The target is small ribosomal subunit protein bS6 from Synergistota: MRPYEMLVLMSAELEDHKEEIEKIEEVLTGLEGEIVKTDAWGRKRLAYPIDKKTEGFYALFTFKLSPDQLGELNRVLGLRPNVYRQMVIRLDEK

The starting nanobody, numbered sequentially like the target, was: QVQLVESGGGLVQAGDSLRLACAASGITSSGYPMGWFRQAPGKEREYIARISWKGSLIYYADSVKGRYTISRDNAKNTAYLQMNSLKPEDTANYYCAAGYTLDPAESPSEVKYWGQGTQVTVSS

Modelled complex:
Amino acid sequence: MRPYEMLVLMSAELEDHKEEIEKIEEVLTGLEGEIVKTDAWGRKRLAYPIDKKTEGFYALFTFKLSPDQLGELNRVLGLRPNVYRQMVIRLDEK
Amino acid sequence: QVQLVESGGGLVQAGDSLRLACAASGITSSGYPMGWFRQAPGKEREYIARISWKGSLIYYADSVKGRYTISRDNAKNTAYLQMNSLKPEDTANYYCAAGYTLDPAESPSEVKYWGQGTQVTVSS
Repeated sequence: MRPYEMLVLMSAELEDHKEEIEKIEEVLTGLEGEIVKTDAWGRKRLAYPIDKKTEGFYALFTFKLSPDQLGELNRVLGLRPNVYRQMVIRLDEK
Repeated sequence: QVQLVESGGGLVQAGDSLRLACAASGITSSGYPMGWFRQAPGKEREYIARISWKGSLIYYADSVKGRYTISRDNAKNTAYLQMNSLKPEDTANYYCAAGYTLDPAESPSEVKYWGQGTQVTVSS
């Protein structure tokens, strides 16, 4: 298992962003990942519109996961209509 | 290996209650959402209830809302479906489902794990 951070950009129009965050946590734990912490950064203006939207909601997920599960993580998150982008960074690089 | 085993089905009369249980093995207790589907003869499988891995997010289909209650006991890796005020229309094979893709908006083809089903028959 390796340590990662994942920054997720989701729709600002969600009624309850905690619900979407919990569903993303379910993906991580369902892939046998270990959640270290989750930080909701909140609504932010986008540098470019996405699907004509000018705001998004950011959340940062800190977790451990087997590297061979990253493909499935990206695939499953890509199926979520309210997730616009995700970016995964490995934390143990020097 | 993940396995789901349903229990609690049977023959009851309209107005009765039943409690279904779905015991999961091979899952590390609280990592998966769990849910219930049902399939009546000649009909497509219907998504009827779901409970999140923490137990804080719950979904019910309109056909069962107010009559059914989903719950979970993560120490036992078990989800429950309490079915009250049963009607003949509730007659179906009831399937437990689990997995990180278990979402009301997703098709049954994305469900990761299925149970074998337990029959519920409600006579008038």

All structures and effects described here come from computational predictions of the interface, not from measurements.

The first step combined G31K and P33A in CDR1. The binder's G31 had made a backbone hydrogen bond to target T29, and its P33 had rested against target E26. The pair was predicted to improve binding greatly and became the template. K31 kept that bond and added packing against T29, a backbone hydrogen bond with target G30 and a salt bridge with target E32, while A33 only grazed E26. The lysine's added reach is a plausible explanation, though neither mutation was tested alone.

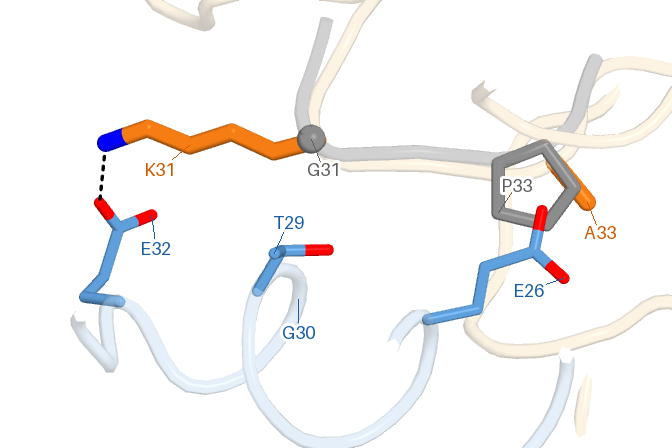
G31K and P33A near target E26, T29, G30 and E32, with old side chains in gray, new ones in orange and target residues in blue. In every panel, a dashed line is a polar contact in that particular model; some don't hold up in repeat predictions, and the text doesn't count them.

Next came Y32L in CDR1, replacing a tyrosine that lay against target G30 and hydrogen-bonded to target E32. Predicted binding improved, and the mutation was kept. Leucine still covered G30, but the loop's contacts shifted: binder S29 and S30 now hydrogen-bonded to E32, while binder K31 lost its salt bridge and backbone bonds. The smaller side chain may have let the loop settle more comfortably.

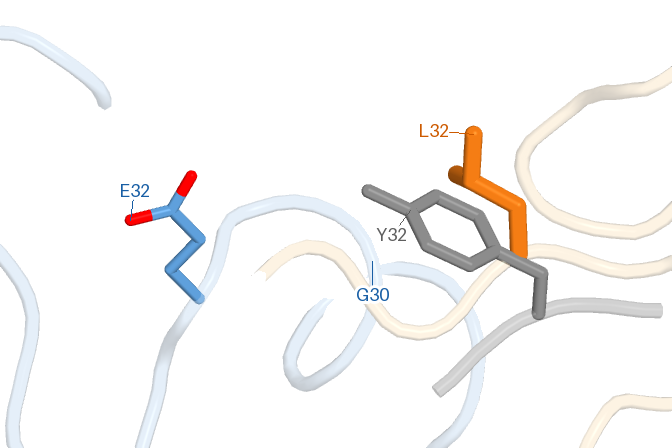
Y32L beside target G30 and E32.

W53Y in CDR2 was then paired with T101V in CDR3. The tryptophan had only brushed target E26, and the threonine had packed against target K23. This was expected to enhance affinity, so both mutations joined the template. The new residues made the same contacts, leaving the gain unexplained, although valine's extra methyl group may suit the hydrocarbon stretch of K23 better than a hydroxyl.

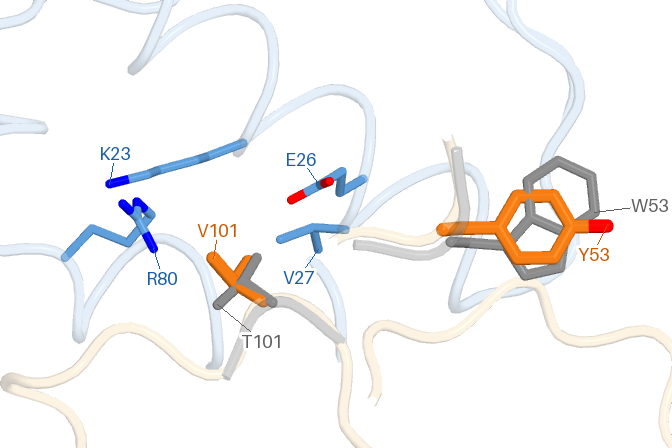
T101V and W53Y with target K23, E26, V27 and R80.

The following step tried Y53T and E110D. Binder Y53 lay at the fringe of target E26, while E110 in CDR3 formed a salt bridge with target R75 and leaned on target L79. The variant ranked far worse and was discarded. T53 remained marginal, D110 had no stable contact, and the CDR1 serines lost their hydrogen bonds to the target. Aspartate may be too short to reach R75, but Y53T could share the blame.

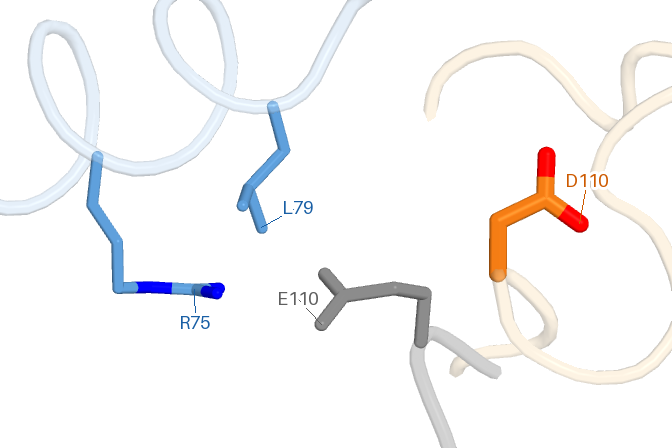
E110D near target R75 and L79.

Back in CDR1, S29A removed a hydroxyl bonded to target E32, and L32W enlarged the residue covering target G30. Together they were predicted to impair binding, and the template stayed. A29 lost contact and binder S30 lost its hydrogen bonds, although W32 still covered G30 and binder K31 regained its earlier bonds. This resembled the arrangement with tyrosine at 32, hinting that an aromatic ring there favors a poorer loop position.

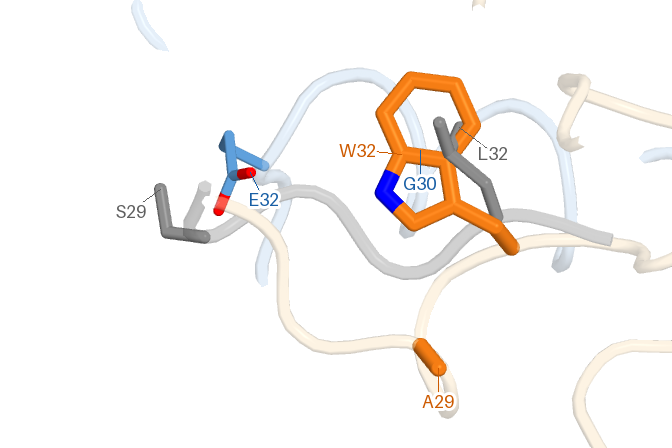
L32W and S29A with target G30 and E32.

In CDR2, K54L changed a residue with no lasting target contact, and L57I changed one lying across target E19, E22 and K23. Predicted binding was sharply reduced, so neither was adopted. L54 made no stable contact either, and I57 merely skimmed target E22 and E26. The bond from binder S56 to E22 and the salt bridge from binder E110 to target R75 were among the losses. Isoleucine's branch near the backbone may fit this helix face poorly.

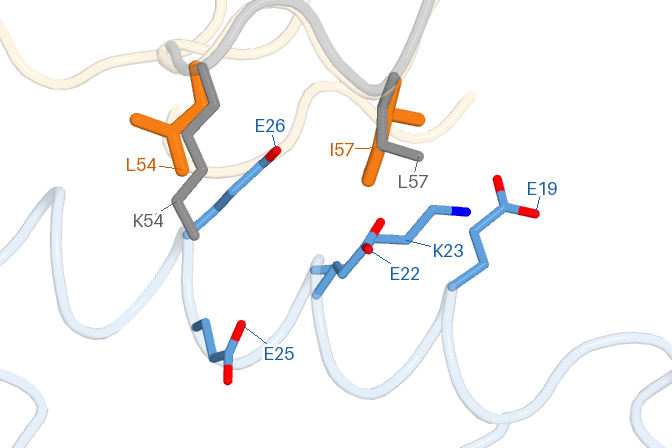
L57I and K54L near target E19, E22, K23, E25 and E26.

D103K reversed the charge of a CDR3 aspartate that formed salt bridges with target K23 and R80. It ranked far worse and was dropped. No reliable binding arrangement emerged, probably because a positive side chain now faced a positive patch.

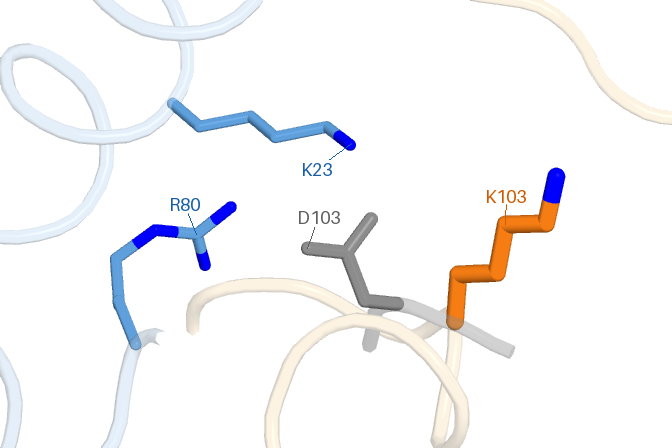
D103K with target K23 and R80.

L32I swapped the leucine over target G30 for its isomer. This was expected to reduce affinity greatly, and leucine stayed. I32 still packed there, but the hydrogen bonds from binder S30 to target E32 and from binder S52 to target E26 disappeared, with backbone bonds forming elsewhere. Since both side chains are hydrophobic, shape was probably the deciding factor.

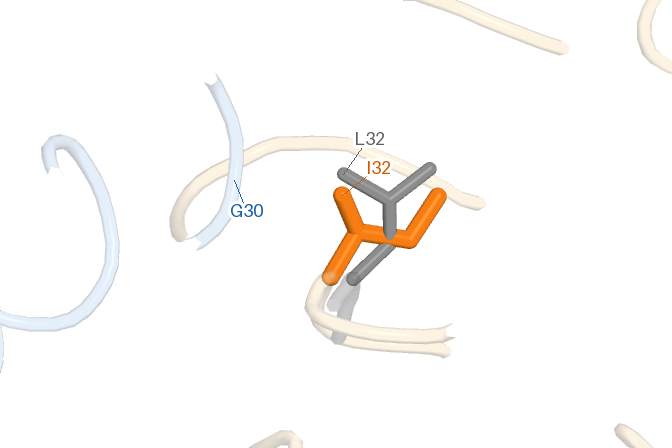
L32I beside target G30.

K31F put an aromatic ring in place of the binder lysine resting on target T29. Predicted binding fell steeply, leaving the template as it was. F31 made only glancing contact with target T29, G30 and E32, and binder S29 and S30 lost their hydrogen bonds. A long, flexible side chain may help position this loop in a way that a rigid ring cannot.

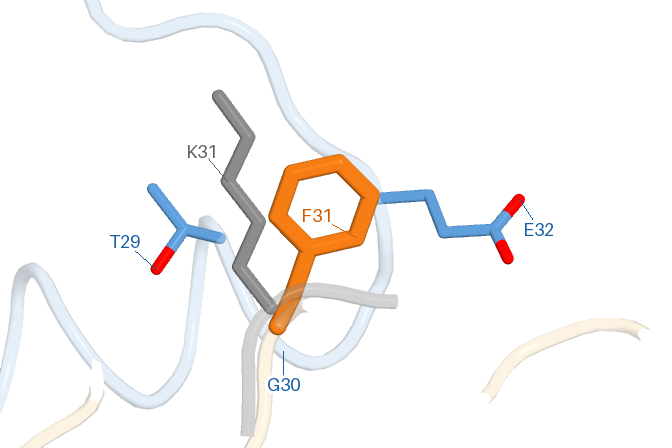
K31F near target T29, G30 and E32.

K31G and V101T then restored the starting residues at binder positions that packed against target T29 and K23, respectively. The pair ranked far worse and was rejected. T101 still met K23, but the glycine hardly touched the target, and the CDR1 serine bonds vanished again. A new salt bridge from binder K54 to target E25 did not compensate. Losing the lysine may explain this, though V101T could have contributed.

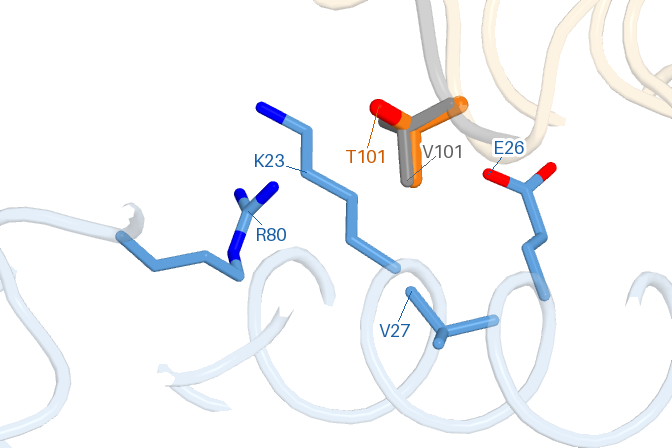
V101T with target K23, E26, V27 and R80.

Another step combined S30Y with Y100R. Binder S30 hydrogen-bonded to target E32 and the backbone of target G30. Y100, in CDR3, nestled among target V27, G30, L31, E72 and V76 and hydrogen-bonded to E72. The mutations were predicted to impair binding severely and were not kept. The complex could not be modelled with confidence, so the contacts could not show which was responsible.

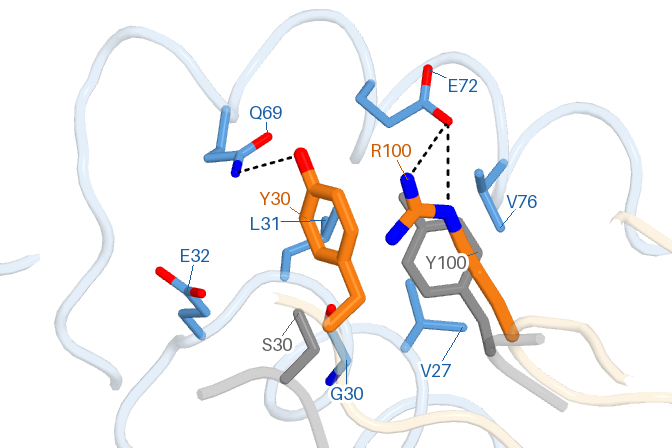
Y100R and S30Y near target V27, G30, L31, E32, Q69, E72 and V76.

Y100R was then tried alone, replacing the same tyrosine between the target's helices. It also ranked far worse and was set aside. Again there was no dependable model, so this mutation was enough to cause such a drop without S30Y. Arginine could in principle pair with target E72, but its charge probably suits the largely hydrophobic site poorly.

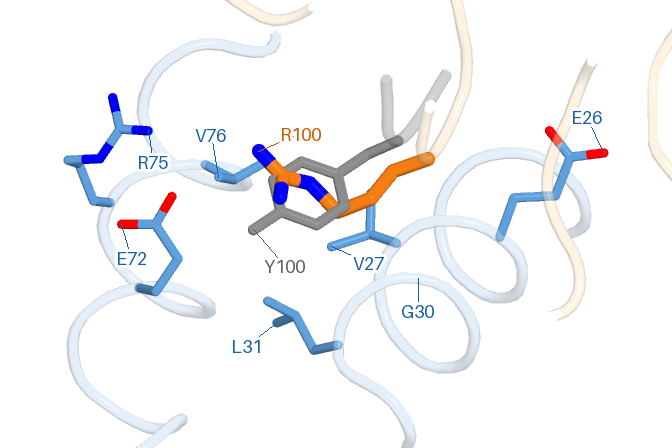
Y100R with target E26, V27, G30, L31, E72, R75 and V76.

K31N came with A105P, changing the binder's contact with target T29 and a CDR3 alanine that had no steady partner. Affinity was expected to fall substantially, and the template was retained. N31 packed against T29 and made backbone bonds to it and to target G30, yet binder S29 and S30 lost their hydrogen bonds. P105 stayed off the target, though proline could have altered the shape of CDR3.

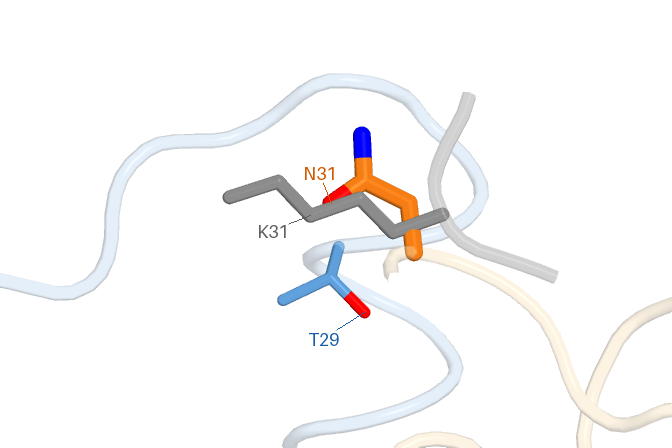
K31N beside target T29.

K31S and P108E again changed the lysine on target T29, along with a CDR3 proline that made no persistent contact. Predicted binding was greatly reduced, so both were left out. S31 still touched T29 and E108 found no partner, while binder S30 lost its bond to the target backbone and binder E110 let go of target R75 and L79. Removing the proline may have loosened CDR3, adding to any cost of losing the lysine.

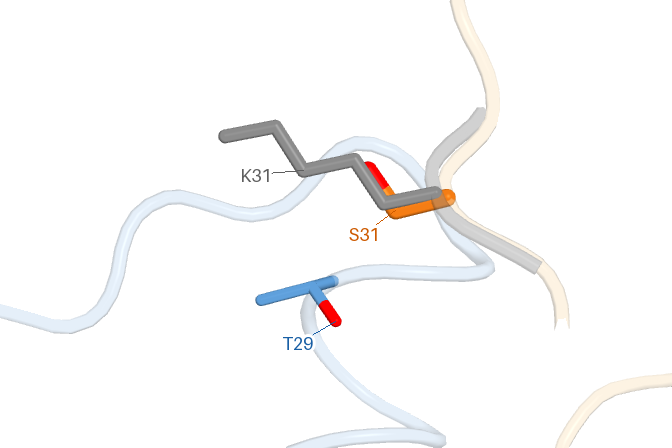
K31S beside target T29.

S30V and K54Y replaced the binder serine bonded to target G30 and E32, and the CDR2 lysine that had no stable contact. This variant ranked far worse and was not carried forward. Its placement on the target was uncertain. Valine cannot reproduce serine's side-chain hydrogen bonding, making it the likelier cause, but the mutations were not separated.

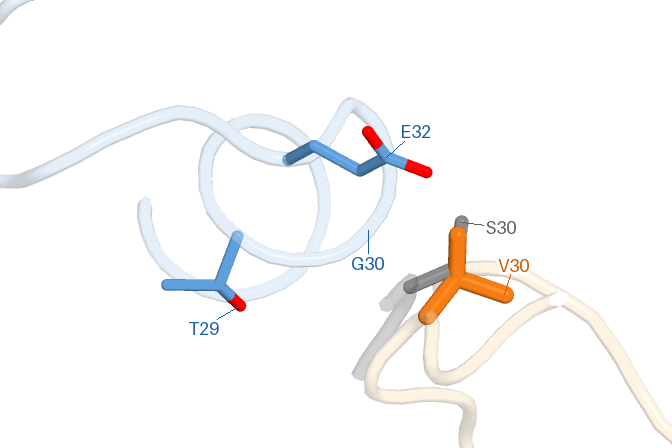
S30V near target T29, G30 and E32.

L32D placed a charge at the binder position covering target G30, while Y100F removed the hydroxyl bonded to target E72. The combination was predicted to impair binding greatly and was discarded. No trustworthy arrangement was found. Aspartate near acidic target E32 could be unfavorable, so this did not establish that the tyrosine hydroxyl was essential.

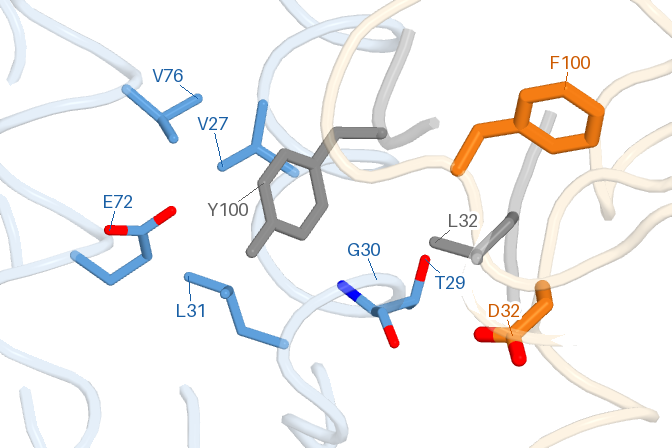
Y100F and L32D with target V27, T29, G30, L31, E72 and V76.

In CDR2, R50Y replaced an arginine close to the like-charged target K23, and L57F replaced the leucine on target E19, E22 and K23. Predicted binding dropped markedly, and the template stood. Y50 only brushed K23, while F57 kept the leucine's partners. However, binder D103 lost its salt bridge with target R80 and approached target E19, and binder E106 neared target E20. The rings may have shifted the binder, exchanging one charge repulsion for others.

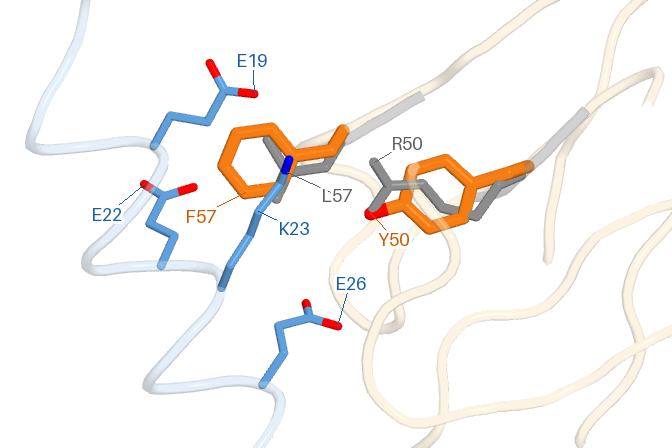
L57F and R50Y near target E19, E22, K23 and E26.

S52G and S56N changed CDR2 serines that hydrogen-bonded to target E26 and E22, respectively. Predicted binding was essentially unchanged, and the template was not replaced. Both new residues touched the target only lightly, but binder R50 traded its proximity to target K23 for a salt bridge with E26, and binder L57 gained packing against E26. These gains may have offset the lost bonds.

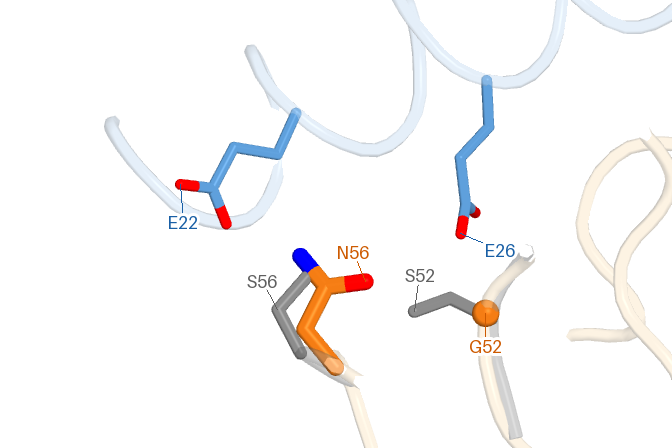
S56N and S52G with target E22 and E26.

The best design overall carried G31K, Y32L, P33A, W53Y and T101V. It ranked far better than the start and had a confidently predicted interface.

Its sequence was: QVQLVESGGGLVQAGDSLRLACAASGITSSKLAMGWFRQAPGKEREYIARISYKGSLIYYADSVKGRYTISRDNAKNTAYLQMNSLKPEDTANYYCAAGYVLDPAESPSEVKYWGQGTQVTVSS

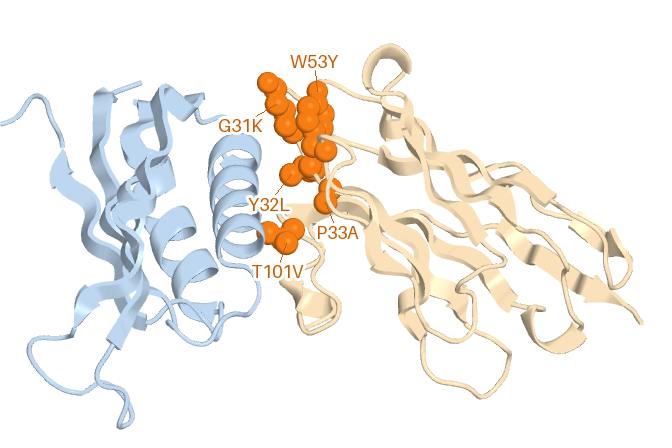
The final complex, with the target in pale blue, the binder in pale orange and side chains that differ from the start as orange spheres.

For this target, the predictions favor a CDR3 with tyrosine at 100 among target V27, G30, L31, E72 and V76, and acidic residues facing the target's basic ones: binder D103 toward K23 and R80, E106 toward R80, and the long E110 toward R75. In CDR1, they favor serines at 29 and 30 to hydrogen-bond with target E32, lysine at 31 against target T29, and leucine at 32 over target G30. Binder L57 and V101 supply nonpolar packing around target K23, though the evidence for them, as for E110 and the serines, comes from paired mutations. The CDR2 serines at 52 and 56 appear more negotiable.

The clearest things to avoid are a positive charge at binder 100 or 103, phenylalanine at 31, and isoleucine or an aromatic ring at 32. Every variant lacking the template's K31 ranked far worse, and even similar side chains deserve caution when they disturb the hydrogen bonds of their neighbors.